Mutations in an antibody Fv modelled against a Bacillaceae group-specific protein

The target is Group-specific protein from Bacillaceae, possibly a single domain of it: MANLKDKFTVQDTKELNKRLNRIFYDVTHANTRKTVGVTELQLLGVIDHLCRVSGMLCDMVEQQLEGHIETFDPHSYIEKKLRTAENGISNFLKVKKINLD

The starting Fv, numbered sequentially along each chain, is: VH: EVQLQQSGAELVRPGALVKLSCKASGFNFSTLNIHWVKQRPEQGLELIGWIDIRNGLIIYDPKFQDKASITADTSSNTAYLQLSSLTSEDTAVYYCARERSFSLRYWGQGTTLTVSS VL: DIKMTQSPSSMSASLGESVTITCKASRDASEYISWYQQKPWKSPKTLIYYAEVLYDGVPSRFSGSGSGQDYSLTISSLESDDTATYYCLQSDDDSATFGSGTKLELK

The predicted pose of the binder on its target:
Amino acid sequence: MANLKDKFTVQDTKELNKRLNRIFYDVTHANTRKTVGVTELQLLGVIDHLCRVSGMLCDMVEQQLEGHIETFDPHSYIEKKLRTAENGISNFLKVKKINLD
Amino acid sequence: EVQLQQSGAELVRPGALVKLSCKASGFNFSTLNIHWVKQRPEQGLELIGWIDIRNGLIIYDPKFQDKASITADTSSNTAYLQLSSLTSEDTAVYYCARERSFSLRYWGQGTTLTVSS
Amino acid sequence: DIKMTQSPSSMSASLGESVTITCKASRDASEYISWYQQKPWKSPKTLIYYAEVLYDGVPSRFSGSGSGQDYSLTISSLESDDTATYYCLQSDDDSATFGSGTKLELK
Repeated sequence: MANLKDKFTVQDTKELNKRLNRIFYDVTHANTRKTVGVTELQLLGVIDHLCRVSGMLCDMVEQQLEGHIETFDPHSYIEKKLRTAENGISNFLKVKKINLD
Repeated sequence: EVQLQQSGAELVRPGALVKLSCKASGFNFSTLNIHWVKQRPEQGLELIGWIDIRNGLIIYDPKFQDKASITADTSSNTAYLQLSSLTSEDTAVYYCARERSFSLRYWGQGTTLTVSS
Repeated sequence: DIKMTQSPSSMSASLGESVTITCKASRDASEYISWYQQKPWKSPKTLIYYAEVLYDGVPSRFSGSGSGQDYSLTISSLESDDTATYYCLQSDDDSATFGSGTKLELK
């Protein structure tokens, strides 16, 4: 019977959380800079993909609470969606000419 | 173990009313989202509607708005589909299914309804 | 009210071949697409959700893909056990709509 530890490692979860926090940080600080050339579509795409990551995590918790996880490879799905969100925010910062270094 | 147990086959006359049941076991009924699905002989799957038992929201496909009534009884962990003014077009297998993460993950065994004059 | 256009309605293929079944949504379905296999006299079996995510126990020869309005189920290396009718479903908080189904037969 597969369980959460068979589909995730503790390190995978910690890395995902760190990446999510960085995305929220970047989005928050970009919004306060009010730079020219912002496209709402780019930010909506980032938010959308973060919601997909969060949705899969909620699905994993729900499945575990109901007995066990039935999803074949949730980590791969999360990784793909999160990388898309990371790329989206990086592109937004470039278009807005925001340097957070 | 999650299980959806549906009521037995029904043979009814045109114009009658029937109430089909779907008993859930193996999880917390009050958190479920139960969908009802119709399948006519050798035809495809059609959504009738669903009930979100947590908040009582019921959604019907417009095609079934005046045909179907979906209810639930949390004291018996049972969802119900009531069909009215039956015609031969209502002859079908009716499934209940439990939604999770925007898919119908768990399915009942189906109830065959035959409307015969 | 979203409309799902599934094609083809039926197909025949040989063991070992690859087939692709498509569903087109009338508006952006946001990858809230699931795929089902149904054998005669049986309840549907859920294969895929979120357009591409398999459940455990589903053979890896099944794969889902798509975004926006266009989604597909691919079955590679067909086996006799794959003879069935396949359905897509678009489902979100507001709507749920099945495709019309694709009957797959092995030659």

Every structure and outcome here is a prediction model's assessment, and none comes from an experiment.

The first variant is VH R100->N / VL S30->Y (residues without a VH or VL label are the target's). In CDR-H3, VH R100 lies against E62 and Q63 and forms salt bridges with E66 and E70, while VL S30 in CDR-L1 makes a backbone hydrogen bond to R52. The variant is inferior by the score. The tyrosine adds contacts with F24, T28 and H29, but the asparagine only hydrogen-bonds to E62. Losing a long cation from an acidic patch probably outweighs the gain.

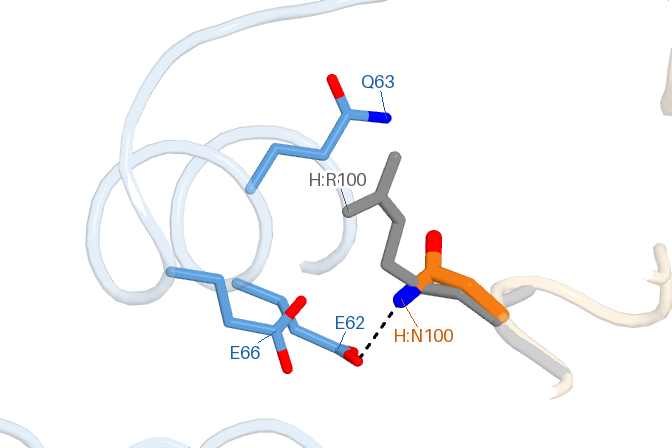
VH R100->N near E62, Q63 and E66, with the old binder overlaid on the new pose; the old side chain is gray, the new one orange and target residues blue. Here and below, any dashes link polar atoms that lie close in one sampled model; some don't hold up in repeat predictions, and the text doesn't count them.

VH R98->Q / VH Y106->L changes CDR-H3, where the arginine pairs with E62 and E66 and the tyrosine hydrogen-bonds to E70. The mutations are predicted to be tolerated, with no clear gain, and are not kept. Neither replacement holds a steady target contact, which suggests that the original interactions are dispensable here.

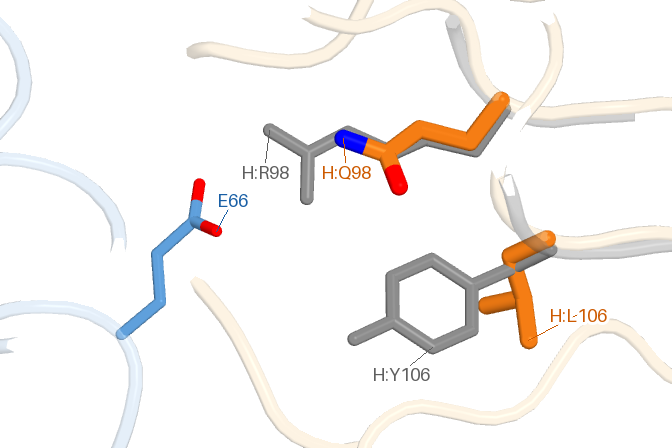
VH R98->Q / VH Y106->L near E66, with the old binder overlaid on the new pose.

VH R100->K / VH S101->I / VL L54->R alters the arginine that spans E66 and E70, the neighboring serine that hydrogen-bonds to D59, and a CDR-L2 residue whose backbone pairs with that of F72. The calculation disfavors this set. Lysine retains only the E66 salt bridge, isoleucine rests on D59 and E62 without a hydrogen bond, and VL R54 keeps the backbone pairing. Charge alone may not replace arginine's broad guanidinium group, and a hydrocarbon is a poor partner for carboxylates.

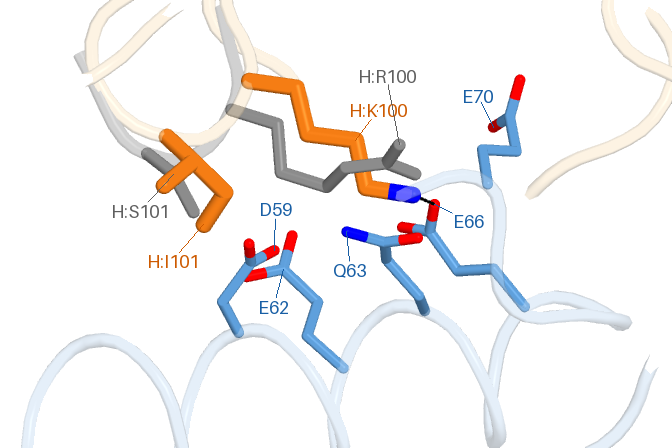
VH R100->K / VH S101->I with D59, E62, Q63, E66 and E70.

In VH R105->T / VL S30->Y / VL L54->A / VL Y55->W, the original CDR-H3 arginine forms a salt bridge with E70, and VL Y55 of CDR-L2 leans on the same glutamate. VL S30 and VL L54 make backbone bonds to R52 and F72, respectively. This variant is much less likely to bind, by the model. The VL replacements preserve their contacts, and VL Y30 adds F24, but threonine loses hold of the target. The missing salt bridge is a plausible cause, though it is not tested alone.

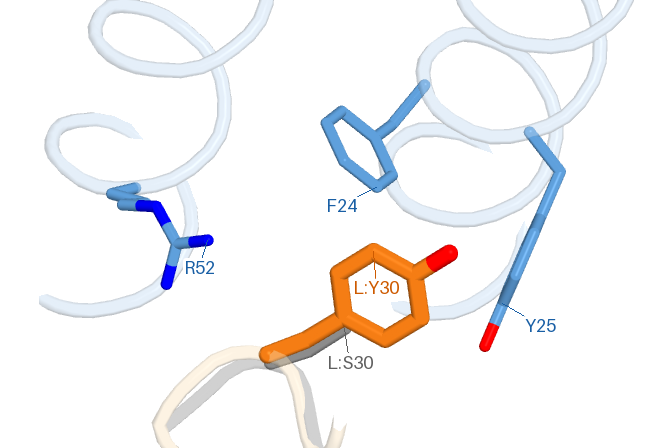
VL S30->Y with F24, Y25 and R52, the old binder overlaid on the new pose.

VH R98->N / VL Y50->I / VL D56->F replaces the partner of E62 and E66 and two CDR-L2 residues. VL Y50 covers M56 and Y77, while VL D56 pairs with K7 and bonds to the backbone of E70. The combination is predicted to diminish binding. Asparagine makes no stable contact, isoleucine reaches only Y77, and phenylalanine keeps the backbone bond but loses K7. Since VH R98 has already proved replaceable, the cost may lie in the VL changes or in accumulated losses.

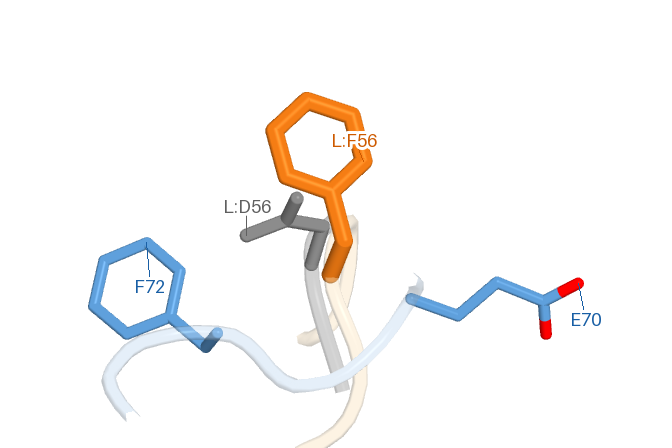
VL D56->F with E70 and F72, the old binder overlaid on the new pose.

Next is VH S101->N / VL Y49->N / VL Y50->L / VL E52->F. The serine bonds to D59, framework residue VL Y49 bonds to D59, Q63 and T71, and VL Y50 covers M56 and Y77. VL E52 in CDR-L2 touches Y77 and pairs with K80 and K81. The score is essentially unchanged, so the starting Fv remains the working design. VH N101 preserves the D59 bond, VL N49 disengages, VL L50 keeps Y77, and VL F52 lies against Y77 and K80. Aromatic packing may offset the lost polar interactions.

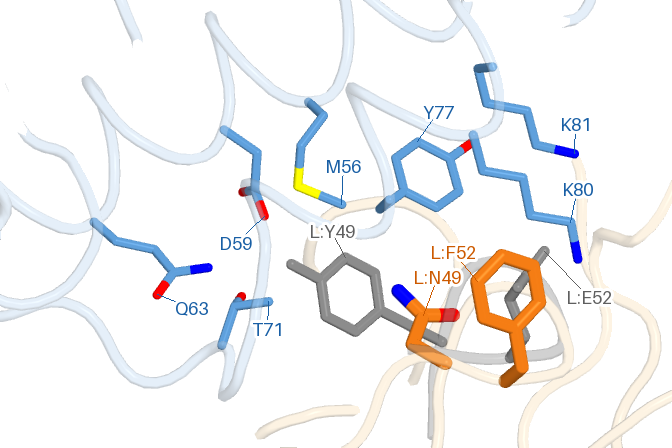
VL E52->F / VL Y49->N with M56, D59, Q63, T71, Y77, K80 and K81.

VH R98->Y / VL Y55->E exchanges the arginine facing E62 and E66 and the tyrosine resting on E70. The calculation strongly disfavors the pair. The model cannot place this Fv reliably, so new contacts cannot be assigned. A glutamate beside E70 could be repelled, and the ring at VH 98 might fit poorly.

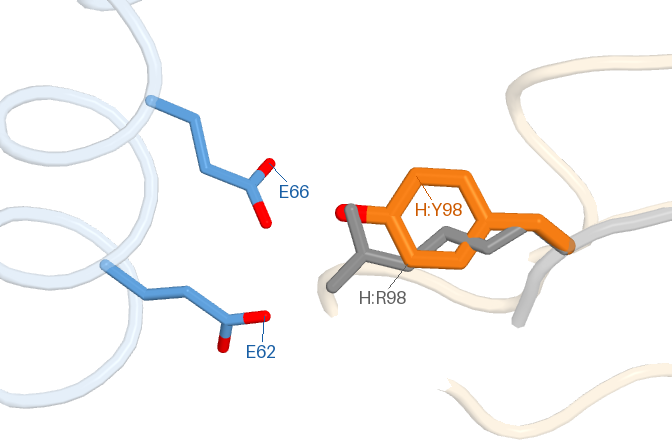
VH R98->Y near E62 and E66, with the variant overlaid on the earlier design's pose.

VH R100->L / VL L54->Y revisits the arginine over E62, Q63, E66 and E70 and the leucine that bonds to the F72 backbone. By the model, the variant is less likely to bind. Leucine still meets E62 and Q63, and tyrosine adds packing against F72, but the salt bridges to E66 and E70 disappear. Nonpolar contact appears insufficient at VH 100.

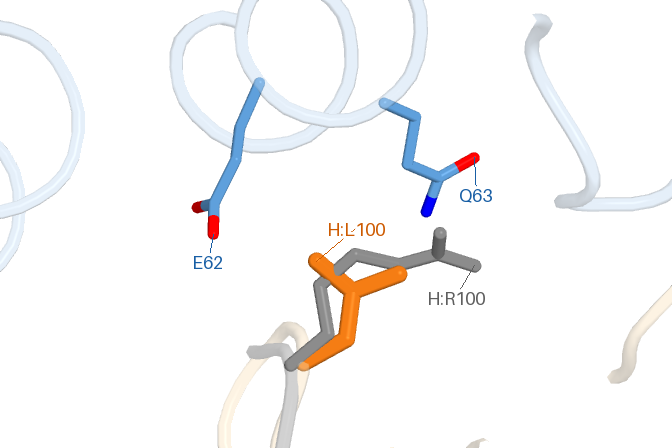
VH R100->L with E62 and Q63, the old binder overlaid on the new pose.

VH R100->M / VH R105->Q / VH Y106->G / VL Y50->W replaces the CDR-H3 side chains that converge on E70, along with the ring over M56 and Y77. The set is predicted to be severely damaging. Methionine touches only Q63, glutamine grazes E70, and glycine has no lasting contact. Tryptophan spreads across G55, M56, D59 and Y77, but this apparently cannot compensate for stripping the acidic patch of its partners.

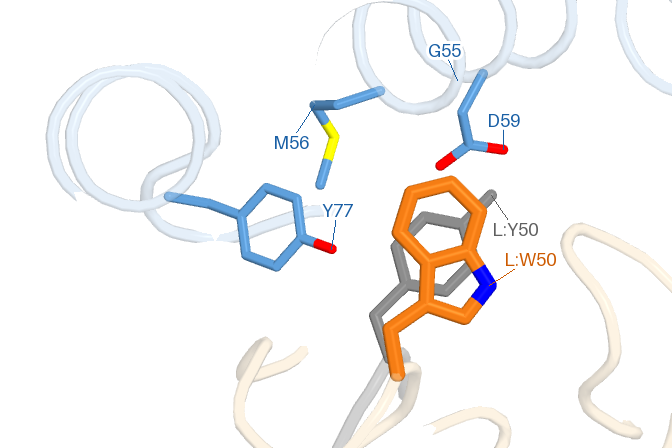
VL Y50->W with G55, M56, D59 and Y77, the old binder overlaid on the new pose.

In VH N33->E / VL Y32->R / VL D56->E / VL D93->F, only VL D56 starts with steady contacts, to K7 and E70. The other positions lie in CDR-H1, CDR-L1 and CDR-L3, respectively. The variant is predicted to boost binding and becomes the working design. VH E33 pairs with K18, VL R32 lies against Y25, and VL F93 covers N21, R22 and Y25. VL E56 loses K7 but keeps E70 and adds F72. The gain probably comes from engaging more of the helix bearing K18 and Y25, although no single mutation can be credited.

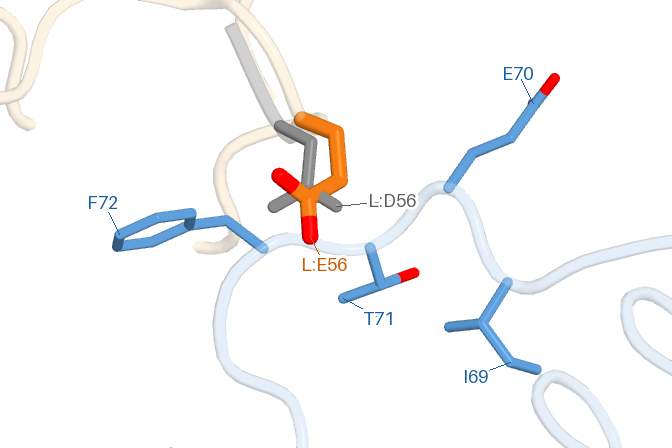
VL D56->E with I69, E70, T71 and F72, the old binder overlaid on the new pose.

VL Y55->R / VL E56->D / VL F93->E changes the CDR-L2 pair that contacts E70 and the ring over N21, R22 and Y25. The result is far inferior by the score. Arginine gains a salt bridge with E70 and aspartate preserves the contacts at VL 56, but VL E93 only brushes R22. The lost nonpolar packing at VL 93 is the likeliest explanation.

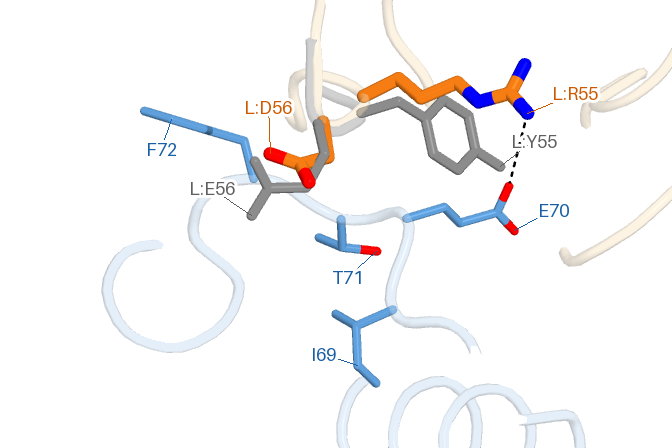
VL E56->D / VL Y55->R with I69, E70, T71 and F72.

VH R54->T / VL S30->A / VL Y55->R follows. In CDR-H2, VH R54 touches Q11 and K14 and pairs with E15, while sitting near the similarly charged K18. VL S30 now contacts F24, and VL Y55 contacts E70. The calculation favors this variant, and all three mutations are carried forward. Threonine hydrogen-bonds to K18, VH D52 gains a salt bridge with that lysine, and VH E33 switches to K14. Alanine meets F24 and T28, and VL R55 rests on E70. Relief of repulsion beside the lysines may explain the improvement.

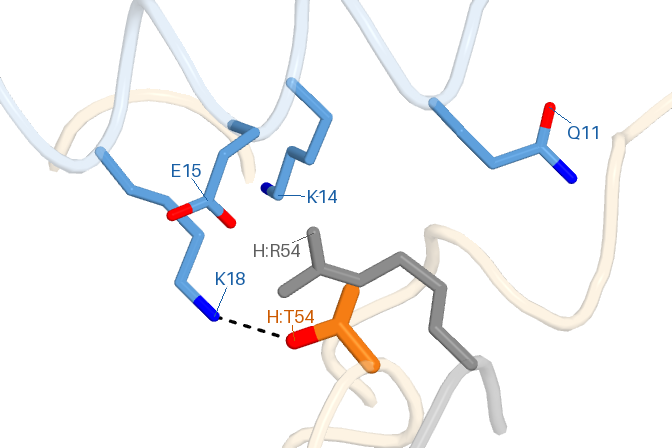
VH R54->T with Q11, K14, E15 and K18.

VH N28->Q / VL Y50->F lengthens a CDR-H1 amide that skims V10 and removes the hydroxyl from the ring over M56 and Y77. The pair is predicted to be advantageous and enters the working design. Glutamine remains peripheral, near V10 and Q11, and phenylalanine keeps the same partners. VH S101 gains hydrogen bonds to N21 and D59, hinting at a small repositioning, but the direct contacts do not explain the outcome.

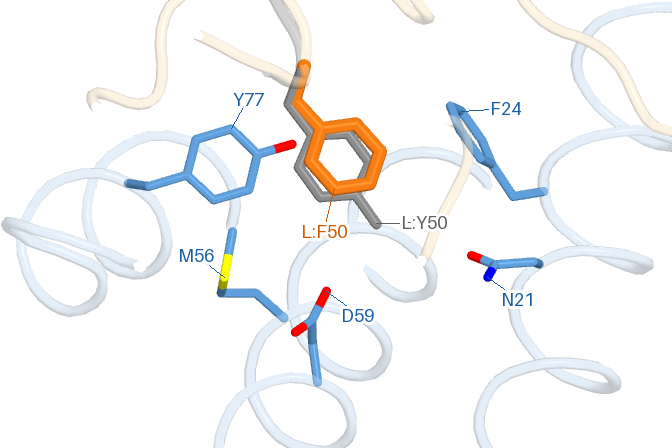
VL Y50->F with N21, F24, M56, D59 and Y77.

VL R55->L / VL D92->P replaces the arginine against E70 and a CDR-L3 aspartate against Y25. Predicted binding is sharply diminished. Leucine still touches E70, whereas proline gives up Y25 and makes a backbone bond to N21. VH E33 also loses K14. Proline may distort the loop, and leucine offers E70 no polar group, but these effects cannot be separated.

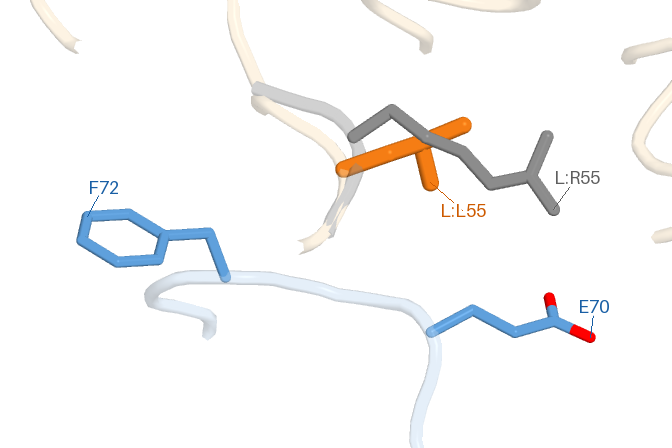
VL R55->L with E70 and F72.

VL Y49->E / VL F93->L changes a tyrosine now bonded only to T71 and the ring covering N21, R22 and Y25. The calculation rates the variant about level with the working design, which is retained. Leucine keeps the same partners, suggesting that VL 93 needs nonpolar bulk more than aromaticity. VL E49 sits near the negative D59, a cost perhaps balanced by new polar contacts elsewhere, including a salt bridge from VL R55 to E70.

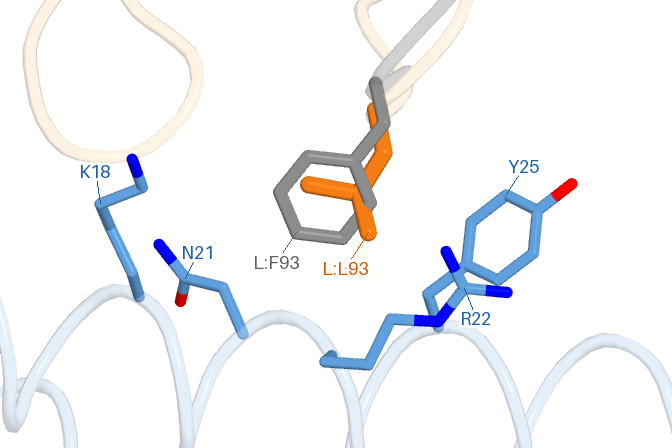
VL F93->L with K18, N21, R22 and Y25.

In VH F102->R / VL V53->T / VL L54->A, the original CDR-H3 phenylalanine lies against N21 and F24. In CDR-L2, the valine contacts M56 and Y77, and the leucine both packs against F72 and bonds to its backbone. The model finds this variant far less likely to bind. Arginine makes no persistent contact, threonine only skims M56, T71 and Y77, and alanine retains just the backbone bond. The combined loss of hydrophobic packing is probably responsible.

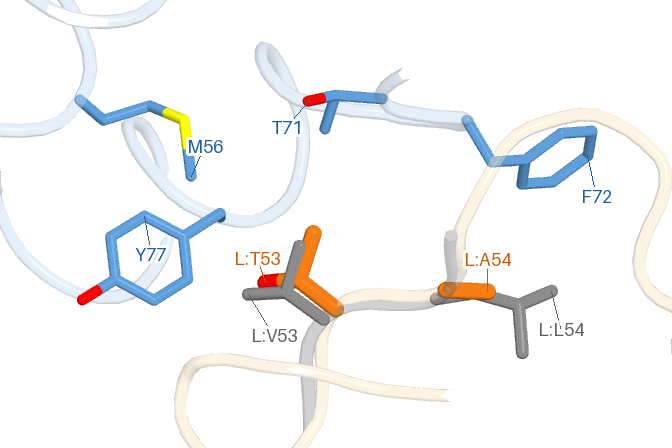
VL L54->A / VL V53->T with M56, T71, F72 and Y77.

The best design, far superior to the start by the score and with a confidently predicted interface, carries VH N28->Q / VH N33->E / VH R54->T / VL S30->A / VL Y32->R / VL Y50->F / VL Y55->R / VL D56->E / VL D93->F. Its sequence is: VH: EVQLQQSGAELVRPGALVKLSCKASGFQFSTLEIHWVKQRPEQGLELIGWIDITNGLIIYDPKFQDKASITADTSSNTAYLQLSSLTSEDTAVYYCARERSFSLRYWGQGTTLTVSS VL: DIKMTQSPSSMSASLGESVTITCKASRDAAERISWYQQKPWKSPKTLIYFAEVLREGVPSRFSGSGSGQDYSLTISSLESDDTATYYCLQSDFDSATFGSGTKLELK

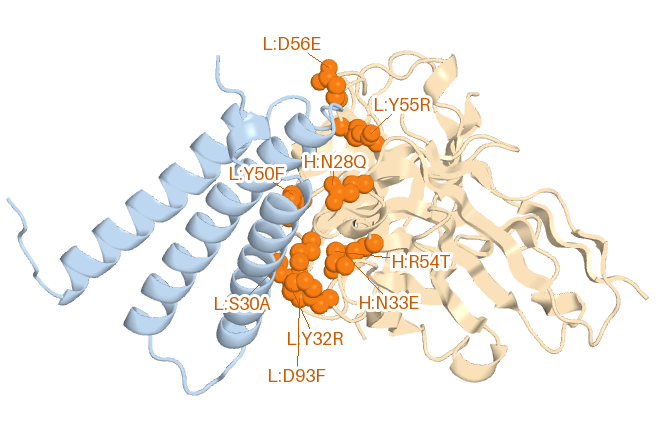
The whole final complex, with the target pale blue, the binder pale orange and side chains that differ from the start as orange spheres.

Because mutations are tested in groups, preferences at single positions remain inferences. The predictions favor arginines at VH 100 and VH 105 facing the acidic patch of D59, E62, E66 and E70, with a small hydrogen-bonding residue at VH 101. Opposite K14 and K18, they favor acidic or neutral polar side chains, as in VH E33, VH D52 and VH T54. Nonpolar bulk suits VL 93 and VH 102 along N21, R22, F24 and Y25, and VL 50 and VL 53 over M56 and Y77. The backbone at VL 54 and VL 56 pairs with the target's E70 to F72 loop across many side-chain changes, while VH 98, VH 106, VL 49 and VL 52 accept some substitution.

The calculations argue against removing the arginines at VH 100 and VH 105, putting charged residues at VL 93 or VH 102, placing an acid or leucine at VL 55, or introducing proline at VL 92.